# Antibody substitutions against a DUF4300 protein

The surface this antibody Fv covers combines an aspartate-rich loop, strands bearing hydrophobic side chains, and a helix that leads into a glutamate-bearing loop. It belongs to a DUF4300 family protein from Agathobacter.

Target: IRRKRALRMINILKKTFSDNWKKYGFQIDSNCISLISIAIYDPDSDAMFVGHTGVLIKYSDYYLFVEKIAFEQPYQATKVNNMDELLSILSLRPEYFGEEKEAGPFVYNNGDYVGTLELQG

Starting antibody: VH: EVQLVESGGGLVRPGRSLRLSCTVSGFTFSRYMMSWVRQAPGKGLEWISFIRRKFYGYTKEYAASVKGRFTISRDDSKNIAYLQMNSLKTEDTAVYYCTRVFRLSFDGSIRYRLNVWGQGTTVTVSS VL: DIQMTQSPSSLSASVGDRVTITCRTSQDIGSNLAWYQQKPGKAPKLLIFDASILKTGVPSRFSGSGSGTVFTLTISSLQPEDFAAYYCQQNYKVPWTFGQGTRLEIK

Modelled complex:
């Protein structure tokens, strides 16, 4: 029962992110540029928040993912061939993962859920 | 049901050594940083040390007051964190708390908090 | 090292009062501040993290605010169980440091 309730809460939080994106009228008027958001579940507050963002630039047969990994680090661009490759790269960053594997972290392309990162061992 | 239980405290003379243990249960120990915080009688809280998890190479940090004398360590297979205290001084007299550290990357910076505390074990250093 | 100064060092108040405790830091720490409550003879417990986020299970009468170098903990309507010591803590730079504490007594 507790695990079922936690799972339901997490699904509600995932939908809330998408709804808030729509509610506040965020619009990116480009088929070639989008915002990637990594939403992280915090068990101490039972809430989700955006822990990292980056800009995805679509070319004809690949993407560039432009991000700043830490405040004191320079911007970097990573070439990826598809969204699954982007998710794989992000999954190598243990900073996004807490103890609850079922609780994300969740990746959004603009307001659209595109996947949950799984910690690669 | 998350639990941290400290043990190994006691009365020792200055210059001697003591090893504290923190036995954990109710969570995946290897996924968390661990820290020690002490509190001298009638005084405030003092952070002593933390140890990062295996992914970060078990790297450690120490307060200047204990650096070179205390060693933090962990055994992930036993779910135990340790604090080896050498060359003890009377000012090391305190209740020693084991704490679980929640580490989170946020907006490109790293955030920490001590979200679980043990009940503490008392160390008295007296002649 | 980042010095943390709490004011007041001690405070007496009545049930129902609004209580404010201030924590000042010697350097800008952004929002990297936590508040802990310690009841007599007990271990500290986390109340607030990231300056303003309430830990689950903590009563809503507790709130935190501030950023940079000045932070406050507020109890909007003091209850008998709030008699405790309160500590701020920065987690921006090693060594992590605590304020000297504020002892809250119920009149």

All structures and outcomes here come from a prediction model and may differ from real binding. HC and LC mark the antibody's heavy and light chains, each numbered sequentially; residues with neither label belong to the target.

## The helix and neighbouring strands

HC Phe55 rests on target Pro94, and HC Ser105, in CDR-H3, on Glu95. What happens with HC Phe55 to Tyr and HC Ser105 to Pro?

Result: The design ranks higher than the start, and both substitutions carry forward. The tyrosine adds a hydrogen bond to the Leu92 backbone, while the proline packs against Ile40, Glu95 and Tyr96. Either could account for the gain.

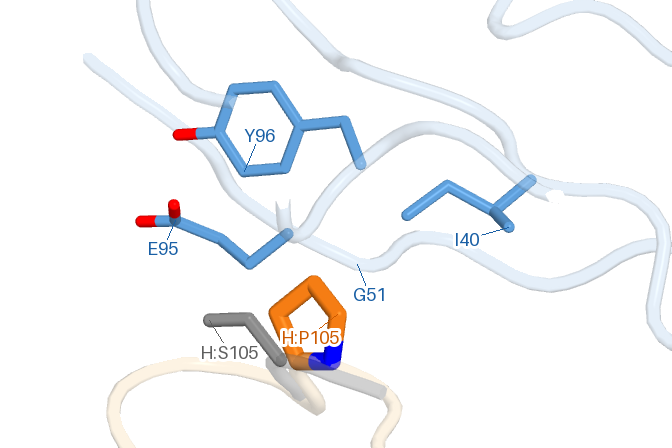
HC Ser105 to Pro beside Ile40, Glu95 and Tyr96, with the old side chain gray, the new one orange and target residues blue. Each close-up shows one of several predicted models, with close polar atoms joined by dashes; only those that persist from model to model count as bonds in the text.

HC Tyr56 grazes Pro94 and Glu95, while HC Leu104 lies against Ile40 and target Phe49. How do HC Tyr56 to Phe and HC Leu104 to Lys fare?

Result: The pair is predicted to be neutral and is not kept. The lysine still touches Phe49, probably through its hydrocarbon stem, but loses Ile40. The phenylalanine makes no lasting contact.

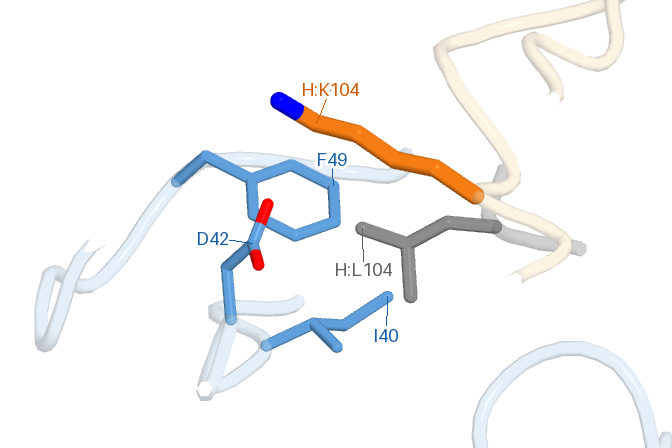
HC Leu104 to Lys near target Ile40, Asp42 and Phe49.

## The acidic loops and Gly51

HC Arg113 forms salt bridges with Asp42 and Asp44, and LC Phe49 covers both, along with Ser45. HC Thr28 bonds to Glu99 through its backbone, and HC Arg103 brushes Glu95. What follows from HC Thr28 to Phe, HC Arg103 to Lys, HC Arg113 to Lys and LC Phe49 to Arg?

Result: The predicted effect is strongly negative. The antibody cannot be placed reliably, so there are no new contacts to interpret. Adding positive charge near the aspartates is apparently no guarantee of a fit.

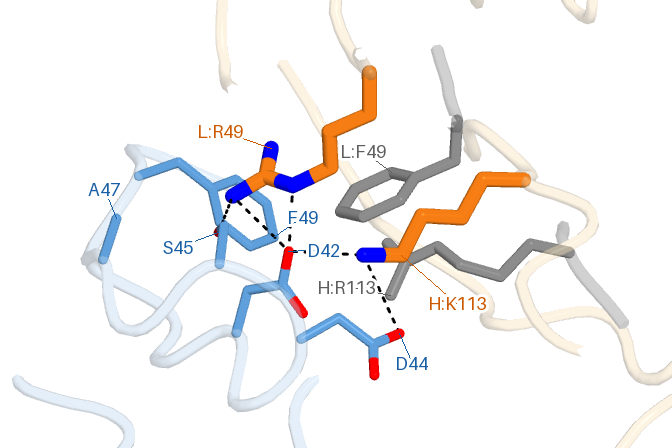
LC Phe49 to Arg and HC Arg113 to Lys near Asp42, Asp44 and Ser45.

HC Pro105 touches Ile40, Glu95 and Tyr96, and HC Asp107 pairs backbone to backbone with Gly51. What about HC Pro105 to Ser with HC Asp107 to Ser?

Result: This design ranks lower. Both serines merely skim Gly51, and the lost packing and backbone bond seem to outweigh new polar contacts with Glu99.

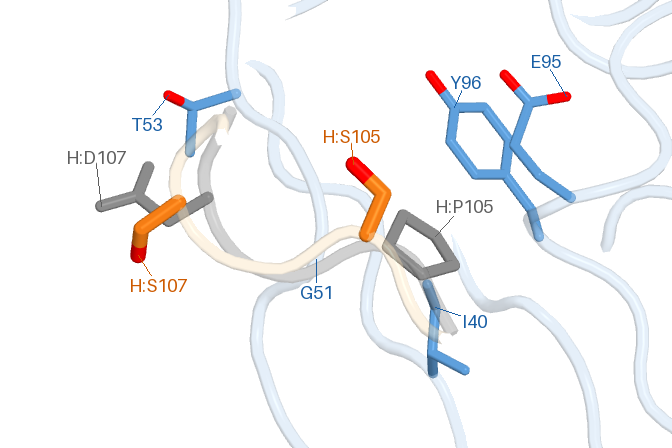
HC Pro105 to Ser and HC Asp107 to Ser near Ile40, Gly51, Glu95 and Tyr96.

Beside HC Arg113 and LC Phe49, HC Asn115 hydrogen-bonds to Asp44, and LC Leu54 lightly touches Asp44 and Ser45. How does the loop respond to HC Arg113 to Leu, HC Asn115 to Phe, LC Phe49 to Arg and LC Leu54 to Ile?

Result: Together they are predicted to impair binding severely, and the pose is uncertain. Leucine and phenylalanine cannot supply the polar bonds they replace, which may leave the aspartates short of partners.

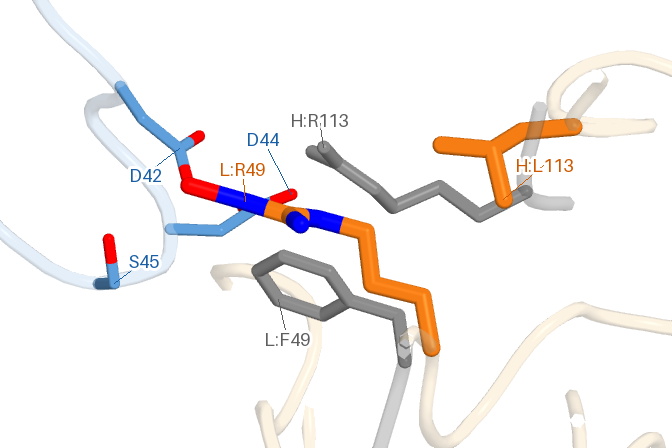
LC Phe49 to Arg and HC Arg113 to Leu near Asp42, Asp44 and Ser45.

HC Phe27 has only marginal contact with Glu99. What if HC Phe27 to Met accompanies HC Asn115 to Tyr, at the Asp44 hydrogen bond?

Result: The design ranks far lower, with no dependable pose. A ring may be too bulky beside Asp44, though the methionine could instead disturb CDR-H1.

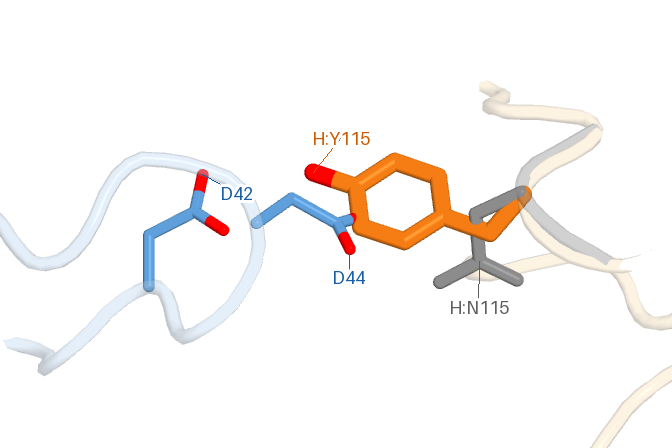
HC Asn115 to Tyr near Asp42 and Asp44, with the variant overlaid on the earlier design's pose.

## CDR-H3 along Gly51 and Phe71

HC Phe102 sits on Pro43, and HC Gly108 shares a backbone hydrogen bond with Phe71. What do HC Phe102 to Leu and HC Gly108 to Ile do?

Result: The predicted effect is strongly positive, making this the best design so far. The leucine keeps Pro43. The isoleucine retains the backbone bond and adds packing on Lys68, Ala70 and Phe71, plausibly covering surface that glycine leaves bare. HC Thr28 and HC Tyr32 also gain hydrogen bonds to Glu99, so the credit may be shared.

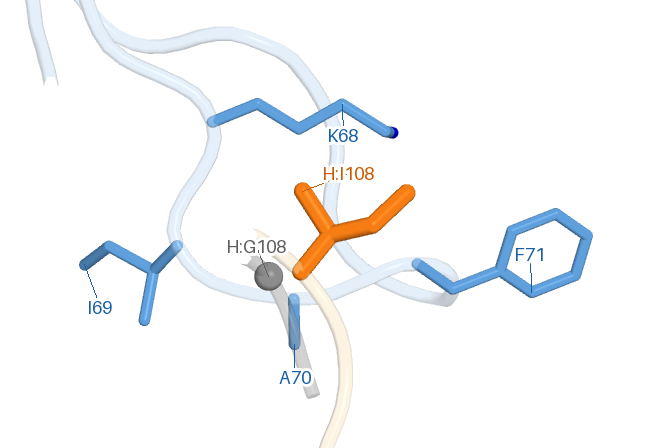
HC Gly108 to Ile beside Lys68, Ala70 and Phe71.

HC Asp107 has its backbone bond to Gly51, LC Lys55 forms a salt bridge with Asp44, and neither HC Ser109 nor LC Ser31 makes steady contact. What comes of HC Asp107 to Gln, HC Ser109 to Tyr, LC Ser31 to Asn and LC Lys55 to Arg?

Result: The set is predicted to improve binding, and all four join the best design so far. The glutamine keeps Gly51, hydrogen-bonds to Val50 and Thr53, and packs on His52; unlike aspartate, its longer side chain can donate hydrogen bonds. The tyrosine meets Phe71. The arginine preserves the salt bridge and the asparagine makes no steady contact, so the HC pair is the likelier cause.

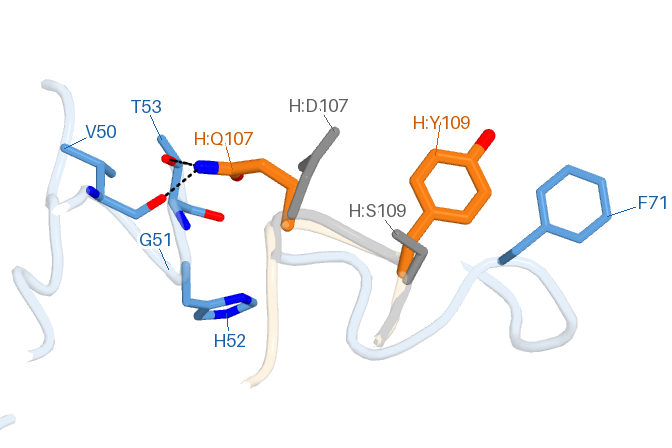
HC Asp107 to Gln and HC Ser109 to Tyr near Val50, His52, Thr53 and Phe71.

HC Pro105 now holds Ile40 and the helix, HC Gln107 the strand, and HC Tyr109 holds Phe71, while HC Ile110 has no regular partner. What is the effect of HC Pro105 to Gly, HC Gln107 to Asp, HC Tyr109 to Ser and HC Ile110 to Val?

Result: They are predicted to be highly deleterious. The aspartate moves to Ala70 and Phe71, the serine to Val50 and Gly51, and the glycine makes only a backbone bond with Glu95. HC Ile108 loses Lys68 and Ala70, suggesting that the loop has slipped out of register.

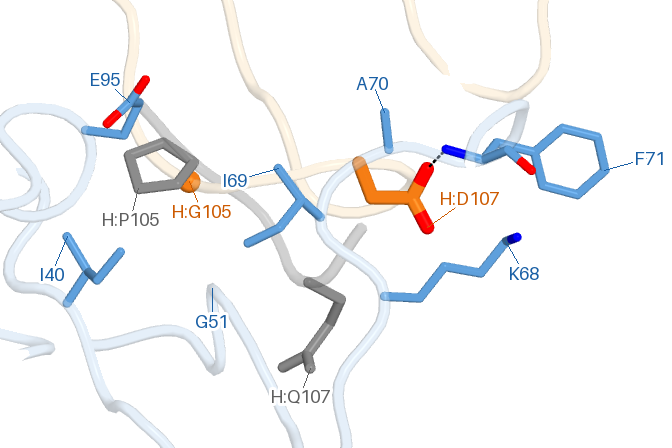
HC Gln107 to Asp and HC Pro105 to Gly near Gly51, Ala70, Phe71 and Glu95, with the old binder overlaid on the new pose.

HC Pro105, HC Gln107 and HC Ile108 link the helix, the strand and Phe71, whereas LC Asn31 has no steady partner. Where do HC Pro105 to Ser, HC Gln107 to Asp, HC Ile108 to Gly and LC Asn31 to Ser lead?

Result: This design ranks much lower. Backbone bonds form at all three HC positions, but their contacts with Ile40, His52, Thr53, Lys68 and Ala70 vanish. Backbone pairing seems a poor replacement for fitted side chains.

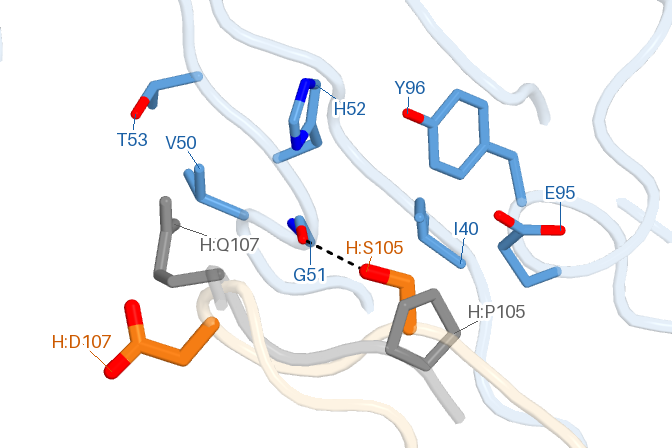
HC Pro105 to Ser and HC Gln107 to Asp near Ile40, His52, Thr53 and Glu95.

HC Ile108 covers Lys68, Ala70 and Phe71, and LC Ile53 just reaches Ser45. How do HC Ile108 to Ser and LC Ile53 to Arg compare?

Result: The predicted effect is negative. The arginine gains a hydrogen bond to Ser45, but the serine loses Lys68 while keeping Ala70 and Phe71. The smaller, polar side chain probably covers this patch less well.

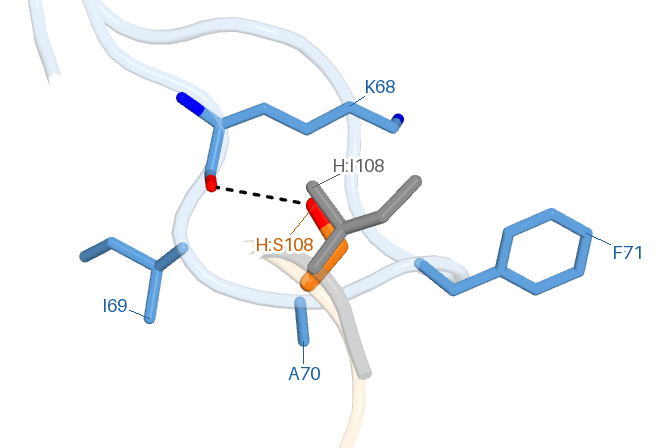
HC Ile108 to Ser beside Lys68, Ala70 and Phe71.

## From Glu99 across to Asp44

HC Tyr32 packs on and hydrogen-bonds to Glu99, as HC Asn115 does with Asp44. What happens with HC Tyr32 to His and HC Asn115 to Phe?

Result: The pair is predicted to impair binding greatly. The histidine hardly reaches Glu99, and the phenylalanine touches Asp44 without bonding to it. Either lost hydrogen bond could matter, despite a new salt bridge from HC Arg100 to Glu99.

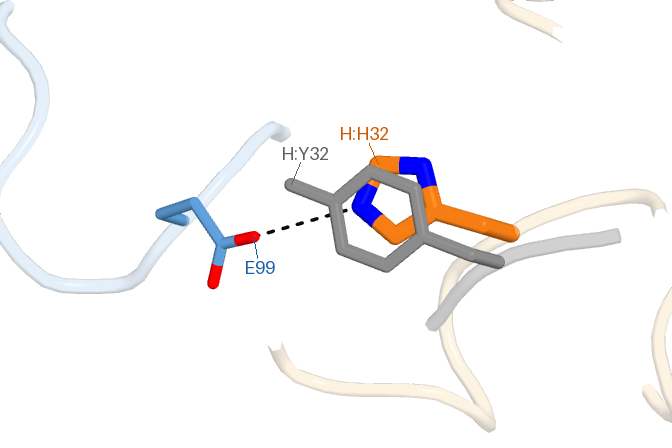
HC Tyr32 to His beside Glu99.

HC Thr28 bonds to Glu99, HC Pro105 and HC Ile108 pack around Ile40 and Phe71 respectively, and HC Arg113 bridges the aspartates. What about HC Thr28 to Ser, HC Pro105 to Ile, HC Ile108 to Arg and HC Arg113 to Lys?

Result: The design ranks far lower. The lysine keeps both salt bridges, and the arginine keeps its predecessor's contacts, adding a bond to the Lys68 backbone. However, the serine loses Glu99, the isoleucine misses Ile40, and HC Gln107 loses one bond to Thr53. These losses may contribute, but they do not clearly explain so large a drop.

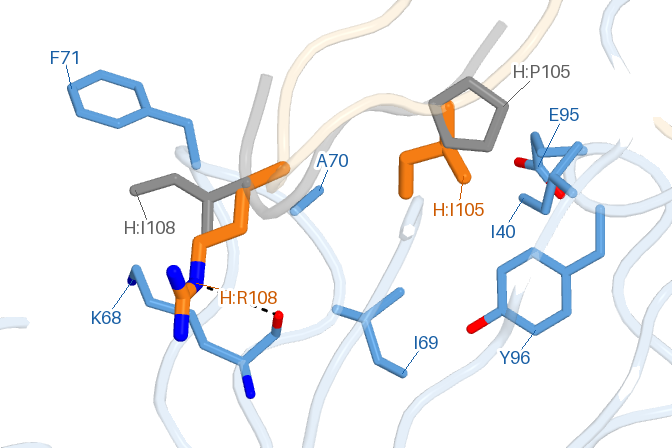
HC Ile108 to Arg and HC Pro105 to Ile near Ile40, Lys68, Phe71 and Tyr96.

HC Arg53 grazes Pro94, HC Leu102 touches Pro43, HC Pro105 meets Ile40 and the helix, and HC Arg113 pairs with Asp42 and Asp44. What follows from HC Arg53 to Lys, HC Leu102 to Phe, HC Pro105 to Asp and HC Arg113 to Tyr?

Result: The combination is predicted to be strongly deleterious, and no trustworthy pose emerges. Placing an acid near Glu95 and removing a positive charge from the aspartates are both plausible causes.

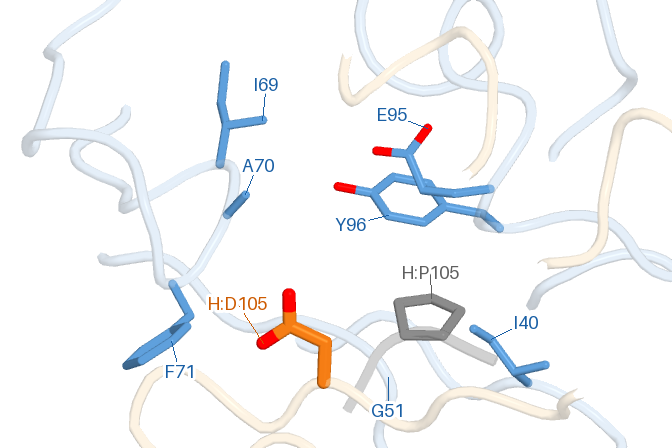
HC Pro105 to Asp near Ile40, Glu95 and Tyr96.

## The whole interface

The best design overall carries HC Tyr55, HC Leu102, HC Pro105, HC Gln107, HC Ile108, HC Tyr109, LC Asn31 and LC Arg55. It ranks far higher than the start, and its interface is predicted with confidence.

Final antibody: VH: EVQLVESGGGLVRPGRSLRLSCTVSGFTFSRYMMSWVRQAPGKGLEWISFIRRKYYGYTKEYAASVKGRFTISRDDSKNIAYLQMNSLKTEDTAVYYCTRVLRLPFQIYIRYRLNVWGQGTTVTVSS VL: DIQMTQSPSSLSASVGDRVTITCRTSQDIGNNLAWYQQKPGKAPKLLIFDASILRTGVPSRFSGSGSGTVFTLTISSLQPEDFAAYYCQQNYKVPWTFGQGTRLEIK

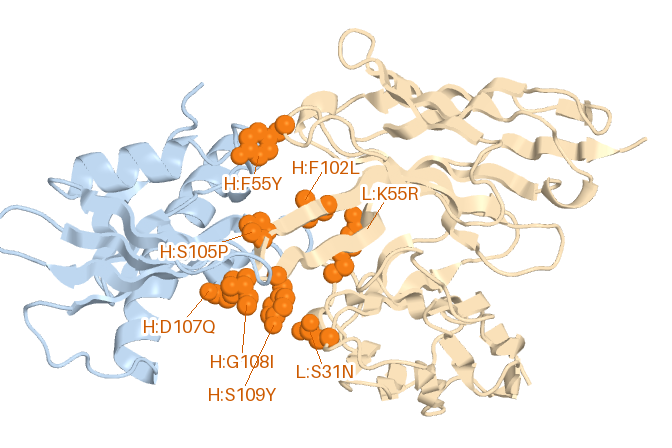
The final complex, with the target pale blue, the antibody pale orange and side chains that differ from the start as orange spheres.

The predictions favor a CDR-H3 that combines backbone pairing with close side-chain packing: proline at HC 105 against Ile40 and Tyr96, a neutral amide at HC 107 along Val50 to Thr53, and a branched hydrophobic residue at HC 108 with an aromatic neighbour at HC 109 against Phe71. HC Leu102 covers Pro43, while HC Leu104 and HC Phe106 cover target Phe49.

At the acidic loops, they favor positive charges and hydrogen-bond donors: HC Arg113, HC Asn115 and a basic residue at LC 55 around Asp44, backed by the ring of LC Phe49, with HC Thr28 and HC Tyr32 at Glu99.

They argue against rings at HC 115, uncharged residues at HC 113, replacing HC Pro105 and shrinking HC Ile108. Because every design combines substitutions, each single-position preference remains an inference.